Researcher: The target is a DUF1311 domain-containing protein, or possibly one domain of it: MRAYILTIALALSTSSSFAVSTCDSMPTKNQRMDCWSNLIGDYQREAEEYAFAVQESKKVPANVKHAVEEKHQAISNDANARCRKDELGYPENTCYIQQIQMFKDFTYKQTSKFGVPDKRLN

The starting binder is an antibody Fv: VH: EVQLVESGGGLVKPGGSLRLSCAASGFTFYLYDMSWVRQTPEKRLEWVATISRGGTDTYFPDSVQGRFTISRDNAKNSLYLQMNSLRAEDTAVYYCARISSFFMLGGFDSWGQGTTVTVSS VL: DIVMTQTPLSLSVTPGQPASISCKSSQSLLSSDGRTYLNWYLQKPGQSPQLLIYLASRRFSGVPDRFSGSGSGTDFTLKISRVEAEDVGVYYCLQSLNSPPTFGGGTKVEIK

This is the structural model for those sequences.
């Protein structure tokens, strides 16, 4: 699954839209759910690494670290509150990814002036 | 709101079997690793099993390895614990628990109400 | 297995006064990734455990700021700056650095 997703992203696309389309092309419901789970897992890991980089910074003020951590913890609840639901009652996967990207954007805006590397694109 | 509801506990004789279920709602279940944690009559908390979000990786302590199986059905928002060859020391309240994030493993950030398993002659 | 030792086993606190709970691990909980894998939980009477503190010092969402975690290596402390009636229960620490993750034996907090 991971190698398939990475291969598709590298071979087919300079954009995540192509990887997203590939998940919806899987023939069974469980395969589509597994594909989405792995893809969203990659975005979640990126968000966690960004949040960790903020927490490890010696230059970011404590109140900013707290705000980033609160926003990070809120992603799941925000998706549940803001996103249209799929047939199983879950936030639509693309909307969930958008909530993760909004967290990365928030983190960039709050922390870039303190020298935290921009991790929005990885 | 995150909800985890366990069921399937009961009284069973040593050597017997039980299957516990956990119904999840209020969050995207298939994006989370899940665990079972038990609380003994002495109120000690013990980790029992973990399953990855995709269901492909499972982990157990030596005390239950080979006797317990963990599984999930992501289409049904359900987590299961199959307990075989039960012993008196397996008597506990069994909790379904959600793991908070992949990189910050070990944070059980939501717990169900628990279901009681009693192993007694 | 990493042994987690909590002290005291119980404590009685006058409402509004501070409380402090210690957790000591048999080996360092600092990972090579720079994280310290130590959590604190509260189990109120008749309830399941709830997460208070993760990564030694970070408050989980919705946890009041009167709760704070500190410590490093093998020695950890949970502090409650002003104990309220709703803080009654058993507090547990958890290490998740090594499998199996292991809990402390618990510290019962009650109001006198």
């Amino acid at each position: 699954m991971r190698a398939y997703i990475l291969t598709i992203a590298l071979a087919l696309s300079t954009s995540s839209s192509f990887a997203v389309s590939t998940c919806d092309s899987m023939p069974t419901k469980n395969q589509r759910m597994d594909c989405w789970s792995n893809l969203i897992g990659d975005y979640q890991r990126e968000a966690e690494e960004y949040a960790f980089a903020v927490q490890e910074s010696k230059k970011v003020p404590a109140n900013v670290k707290h705000a980033v951590e609160e926003k990070h913890q809120a992603i799941s609840n925000d998706a549940n509150a803001r996103c249209r639901k799929d047939e199983l009652g879950y936030p639509e996967n693309t909307c969930y990814i958008q909530q993760i990207q909004m967290f990365k954007d928030f983190t960039y805006k709050q922390t870039s002036k303190f020298g935290v590397p921009d991790k929005r694109l990885n | 709101e995150v909800q985890l509801v366990e069921s399937g506990g009961g009284l069973v004789k040593p050597g017997g079997s039980l299957r516990l279920s956990c119904a999840a709602s209020g969050f995207t279940f298939y994006l989370y690793d899940m665990s079972w944690v038990r609380q003994t009559p002495e109120k000690r908390l013990e980790w029992v099993a973990t399953i990855s979000r995709g269901g492909t990786d499972t982990y157990f302590p030596d005390s239950v390895q080979g006797r317990f199986t963990i599984s999930r059905d992501n289409a049904k928002n359900s987590l299961y614990l199959q307990m075989n060859s039960l012993r008196a020391e397996d008597t506990a309240v069994y909790y379904c628990a959600r793991i908070s994030s992949f990189f910050m493993l070990g944070g059980f950030d939501s717990w169900g109400q628990g279901t009681t398993v009693t192993v007694s002659s | 297995d990493i042994v987690m030792t909590q002290t005291p086993l119980s404590l009685s606190v006058t409402p509004g006064q501070p409380a402090s709970i210690s957790c000591k691990s048999s080996q360092s909980l600092l990972s090579s990734d720079g994280r310290t894998y130590l959590n604190w939980y509260l189990q109120k009477p008749g309830q399941s455990p709830q997460l208070l503190i993760y990564l030694a010092s970070r408050r989980f969402s919705g946890v009041p700021d009167r709760f704070s975690g500190s410590g490093s290596g093998t020695d950890f402390t949970l502090k409650i700056s002003r104990v309220e009636a709703e803080d009654v229960g058993v507090y547990y620490c958890l290490q998740s650095l090594n499998s199996p993750p292991t809990f402390g034996g618990g510290t019962k907090v009650e109001i006198k």

Where does it sit?

Modeller: On a mostly helical surface. Numbering each chain sequentially, heavy CDR-H1 lies against target Met33, Ser37, Ile40, Tyr90 and Tyr96, and CDR-H3 meets target Glu48 and Glu49. The light chain reaches target Phe52, Gln55, Glu69 and Gln73. All structures and binding effects here are computed predictions, with no experimental measurement behind them.

Researcher: What happens with leucine in place of light Arg35, in CDR-L1?

Modeller: It is predicted to be very harmful. The arginine rests against target Phe52, and with leucine the antibody has no reliable placement. Leucine could suit an aromatic neighbour, so hydrophobicity alone seems insufficient here. The starting sequence remains the working design.

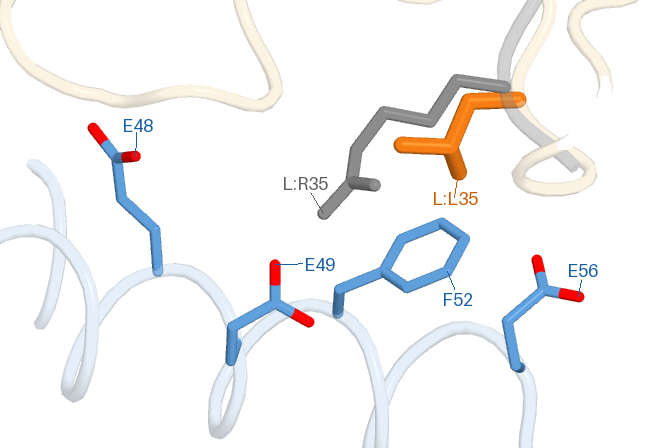
Leucine (orange) in place of light Arg35 (gray), laid onto the earlier pose, with target Glu48, Glu49, Phe52 and Glu56 in blue. These views use one predicted model apiece and draw its polar contacts as dashes; the text follows the consensus of the predictions, so the two can differ.

Researcher: And tryptophan in place of heavy Tyr30, in CDR-H1?

Modeller: The modelled interface deteriorates. The tyrosine lies against target Met33, Ser37 and Tyr90, and hydrogen-bonds to Asn93 and, through a backbone contact, to Ser37. Tryptophan leaves the pose uncertain, perhaps because it is bulkier and lacks the hydroxyl. Tyrosine stays.

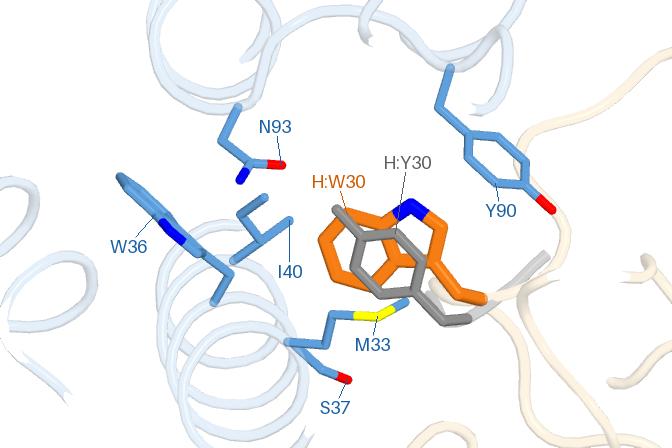
Tryptophan in place of heavy Tyr30, with target Met33, Ser37, Tyr90 and Asn93.

Researcher: What about asparagine in place of light Ser61, in CDR-L2?

Modeller: That is predicted to be helpful, and it joins the working design. Both residues pack against target Gln73 and share a backbone hydrogen bond with it, so the contacts don't explain the gain. The somewhat larger amide may simply fit this polar surface better.

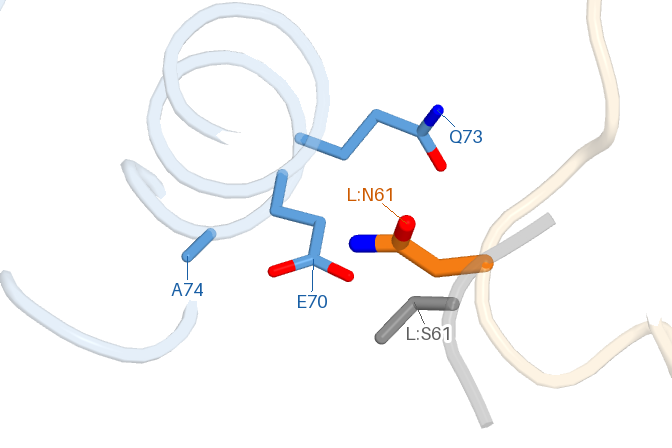
Asparagine in place of light Ser61, with target Glu70, Gln73 and Ala74.

Researcher: How does asparagine fare in place of heavy Tyr30?

Modeller: This design is expected to be a much weaker binder and is set aside. Tyrosine covers target Met33 and Ser37 while bonding to Asn93, whereas asparagine yields no dependable pose. It can form hydrogen bonds, but probably lacks the reach and flat surface to do both jobs.

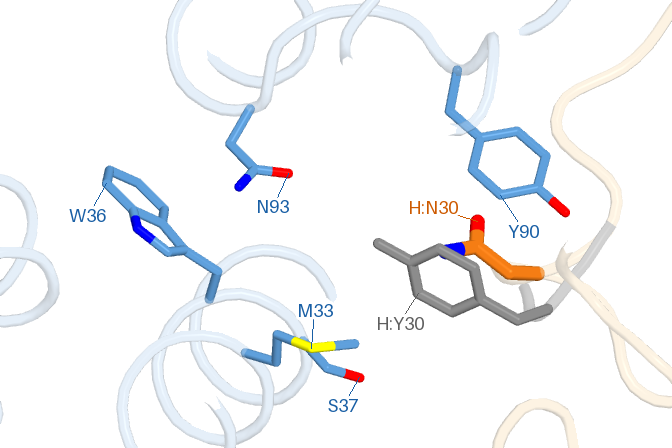
Asparagine in place of heavy Tyr30, with target Met33, Ser37, Tyr90 and Asn93.

Researcher: Suppose we put tryptophan in place of light Asp33, in CDR-L1.

Modeller: The modelled interface deteriorates sharply, so aspartate stays. It only grazes target Phe52, yet with tryptophan the binding position becomes unclear. So faint a contact cannot account for that, though the large ring might disturb the loop that carries light Arg35.

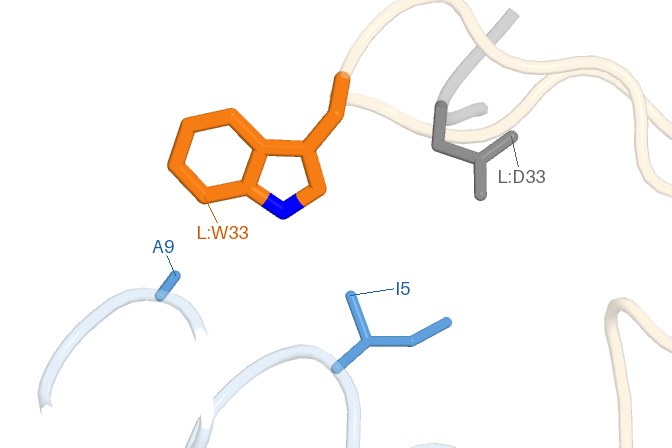
Tryptophan in place of light Asp33, with target Ile5 and Ala9.

Researcher: What does tyrosine do in place of heavy Phe103, in CDR-H3?

Modeller: It is predicted to be harmless, but no advance, and the working design is unchanged. Phenylalanine packs against target Glu48, which tyrosine hardly reaches. Meanwhile light Tyr54 gains packing against target Glu69, so the small loss and gain may cancel.

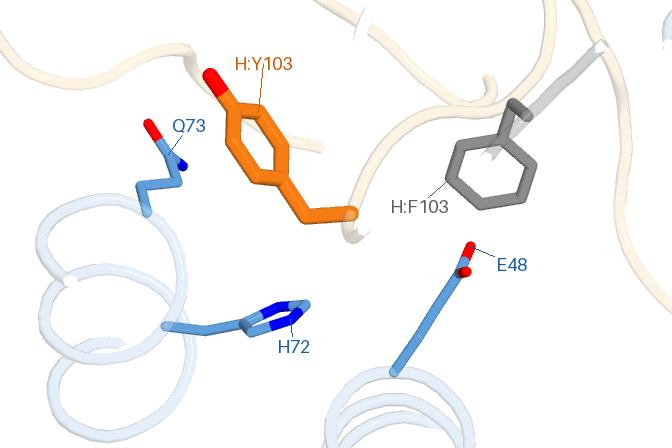
Tyrosine in place of heavy Phe103, with the old binder laid onto the new pose beside target Glu48, His72 and Gln73.

Researcher: And phenylalanine in place of light Gly34, in CDR-L1?

Modeller: A weaker binder is expected, and glycine is retained. Both residues only brush target Phe52, so the added ring brings no real aromatic packing. The contacts leave the decline unexplained, but glycine permits backbone angles that this loop may need.

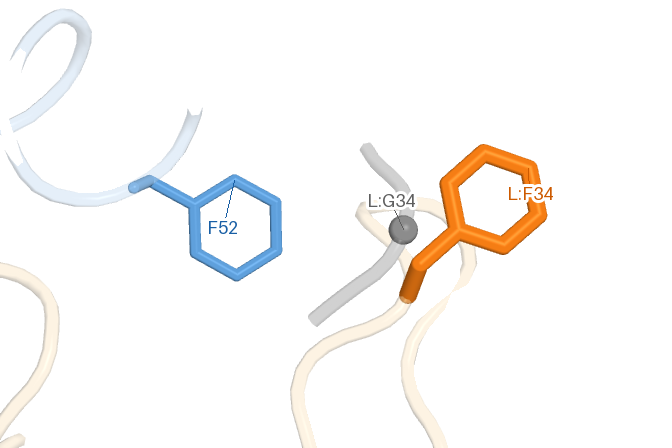
Phenylalanine in place of light Gly34, with target Phe52.

Researcher: What is the prediction for lysine in place of heavy Tyr30?

Modeller: It is very harmful in the model and is not kept. No convincing pose remains to replace tyrosine's packing on target Met33 and Ser37 or its bond to Asn93. Lysine has length, but a flexible, charged chain is probably a poor stand-in for a rigid ring against these uncharged residues.

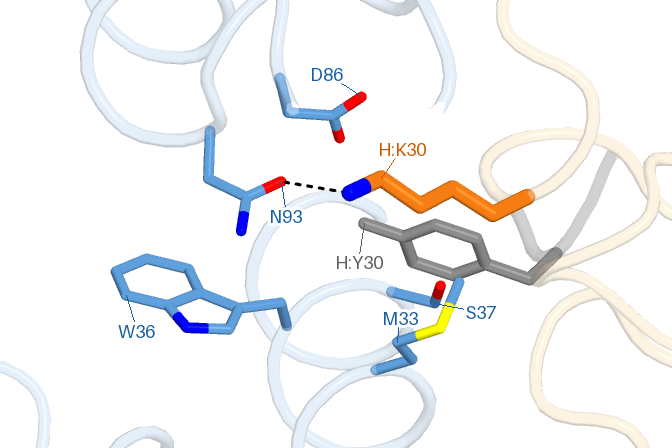
Lysine in place of heavy Tyr30, with target Met33, Ser37, Asp86 and Asn93.

Researcher: How about tyrosine in place of heavy Phe29, in CDR-H1?

Modeller: The modelled interface is essentially unchanged, and phenylalanine stays. Either ring makes only glancing contact with target Tyr90, so the extra hydroxyl appears to have little to offer or disrupt.

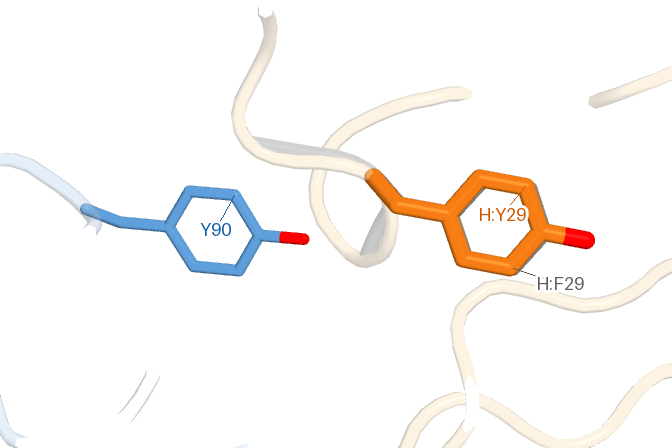
Tyrosine in place of heavy Phe29, with target Tyr90.

Researcher: What comes of leucine in place of heavy Phe103?

Modeller: This design is expected to be a stronger binder and becomes the working design. Where phenylalanine packs against target Glu48, leucine packs against target Gln73. Since tyrosine brings no benefit here, a smaller, branched side chain may settle beside that glutamine more easily than either ring.

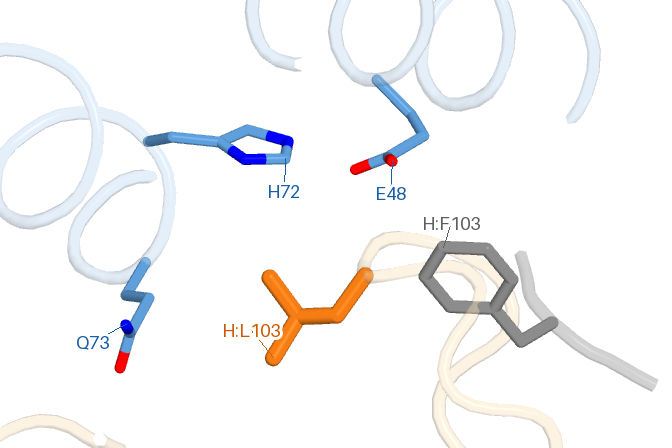
Leucine in place of heavy Phe103, with the old binder laid onto the new pose beside target Glu48, His72 and Gln73.

Researcher: And phenylalanine in place of light Tyr54, in the framework?

Modeller: The modelled interface improves, and the substitution is carried forward. Tyrosine hydrogen-bonds to target Glu69 and Gln73 and packs against Gln73. Phenylalanine keeps only the packing. Losing two bonds doesn't itself explain a gain, but a buried hydroxyl must give up its water, and these bonds may not repay that cost.

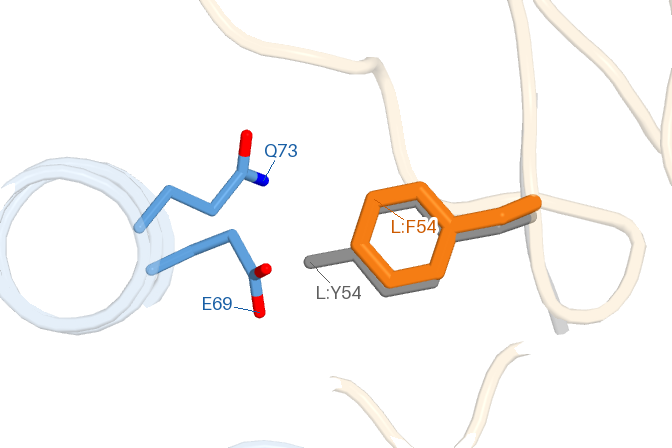
Phenylalanine in place of light Tyr54, with target Glu69 and Gln73.

Researcher: What follows from aspartate in place of light Arg35?

Modeller: A much weaker binder is predicted, so arginine stays. In the current working design it forms salt bridges with target Glu48 and Glu49 as well as lying against Phe52. Aspartate gives no trustworthy pose. It probably brings repulsion from the glutamates, although neutral leucine also fares badly, suggesting that losing arginine is damaging enough.

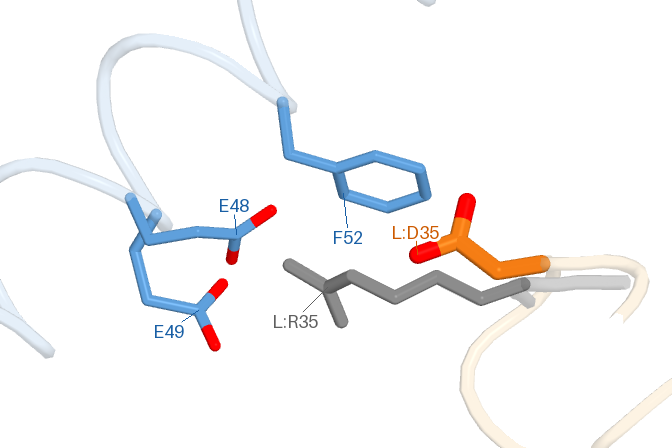
Aspartate in place of light Arg35, laid onto the earlier pose, with target Glu48, Glu49 and Phe52.

Researcher: What about glutamate in place of light Phe60, in CDR-L2?

Modeller: That is predicted to be severely harmful and is dropped. Phenylalanine scarcely meets target Gln73, yet glutamate leaves the complex without a settled arrangement. The direct contact explains little. The ring may support its own loop, or negative charge may be unwelcome facing an acidic stretch of the target.

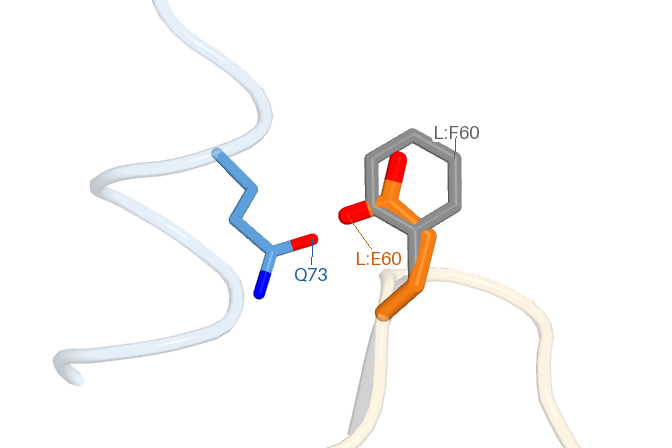
Glutamate in place of light Phe60, laid onto the earlier pose, with target Gln73.

Researcher: How does isoleucine do in place of heavy Thr28, in CDR-H1?

Modeller: The modelled interface deteriorates greatly, and threonine is kept. Threonine packs against target Tyr90, while isoleucine also reaches Pro91 and Tyr96. However, the pose shifts: heavy Leu103 gains a backbone hydrogen bond with target Glu48, and light Arg58 loses its salt bridge to target Glu69. Extra local packing seems to come at the expense of the overall fit.

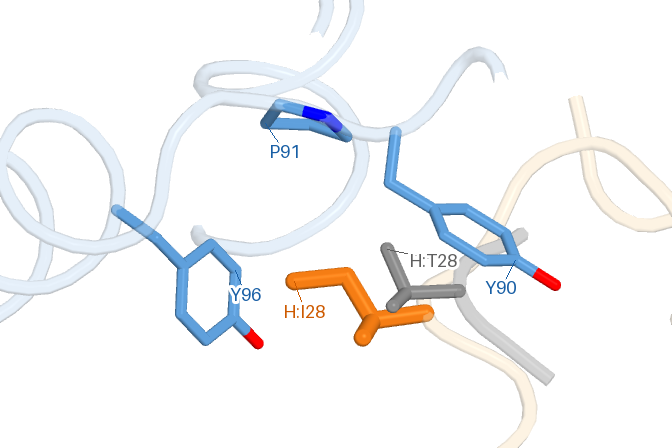
Isoleucine in place of heavy Thr28, with target Tyr90, Pro91 and Tyr96.

Researcher: And threonine in place of light Arg35?

Modeller: It is expected to give a far weaker binder, so the working design stands. The salt bridges to target Glu48 and Glu49 disappear, and packing on Phe52 dwindles to a faint touch. The antibody moves, bringing heavy Phe102 against target Gln73. Like leucine and aspartate, threonine lacks the length and positive charge that this position appears to need.

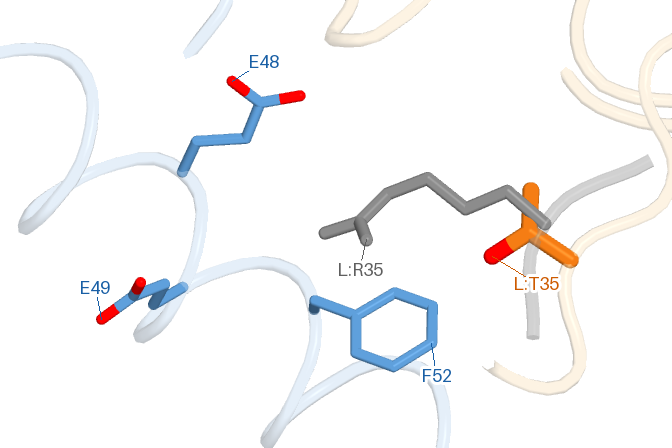
Threonine in place of light Arg35, with target Glu48, Glu49 and Phe52.

Researcher: What happens with serine in place of heavy Leu31, in CDR-H1?

Modeller: The substitution is predicted to be very harmful and is not adopted. Leucine nestles against target Ser37, Ile40 and Tyr96, and with serine the placement is unresolved. A small polar side chain presumably leaves this largely hydrophobic patch unfilled.

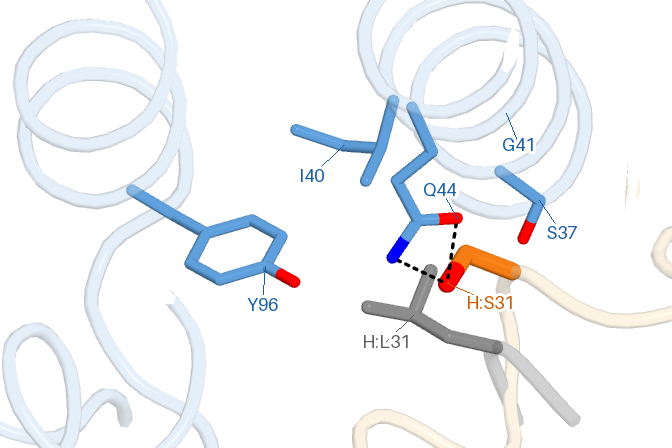
Serine in place of heavy Leu31, with target Ser37, Ile40 and Tyr96.

Researcher: And glutamine in place of heavy Tyr30?

Modeller: The modelled interface deteriorates drastically, and tyrosine remains. Its packing on target Met33, Ser37 and Tyr90 and its bonds with Ser37 and Asn93 give way to an uncertain pose. Glutamine is longer than asparagine but no remedy. Of the replacements here, tryptophan does the least predicted harm, which suggests that an aromatic surface matters and that tyrosine's fits best.

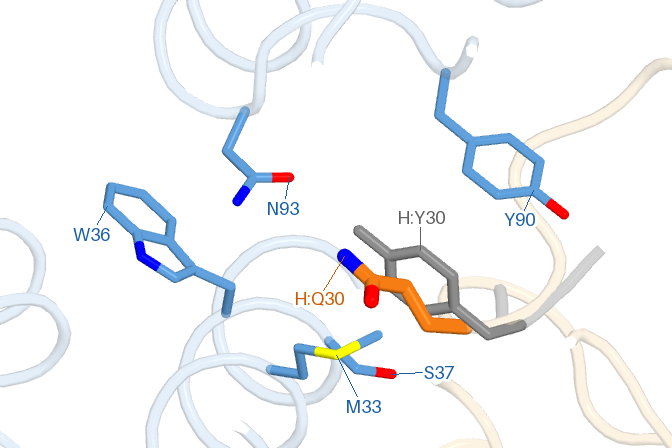
Glutamine in place of heavy Tyr30, with target Met33, Ser37, Tyr90 and Asn93.

Researcher: Which design is best overall?

Modeller: The one carrying light Asn61, heavy Leu103 and light Phe54: VH: EVQLVESGGGLVKPGGSLRLSCAASGFTFYLYDMSWVRQTPEKRLEWVATISRGGTDTYFPDSVQGRFTISRDNAKNSLYLQMNSLRAEDTAVYYCARISSFLMLGGFDSWGQGTTVTVSS VL: DIVMTQTPLSLSVTPGQPASISCKSSQSLLSSDGRTYLNWYLQKPGQSPQLLIFLASRRFNGVPDRFSGSGSGTDFTLKISRVEAEDVGVYYCLQSLNSPPTFGGGTKVEIK

It is expected to be a much stronger binder than the start, though confidence in its modelled interface is only moderate.

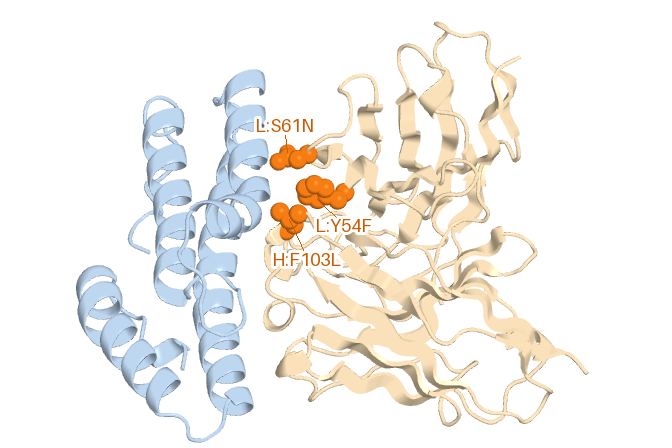
The whole final complex, with the target in pale blue, the binder in pale orange and the side chains that differ from the start as orange spheres.

Researcher: So what does this target want from a binder?

Modeller: The predictions favor tyrosine at heavy 30, combining packing on target Met33, Ser37 and Tyr90 with a hydrogen bond to Asn93, and hydrophobic leucine at heavy 31 against target Ile40 and Tyr96. At the acidic patch they favor arginine at light 35, pairing with target Glu48 and Glu49 while resting on Phe52. Light Arg58 adds salt bridges to target Glu48 and Glu69, though no substitution tests it.

All three retained substitutions meet target Gln73. There the predictions favor nonpolar packing from heavy Leu103 and light Phe54, alongside the polar light Asn61, which in the final model also hydrogen-bonds to the backbone of target Glu70.

They argue against replacing heavy Tyr30, heavy Leu31 or light Arg35, against bulky rings at light 33 and 34, and against glutamate at light 60. They also favor threonine over isoleucine at heavy 28, where touching more of the target comes with a shifted pose and much weaker predicted binding.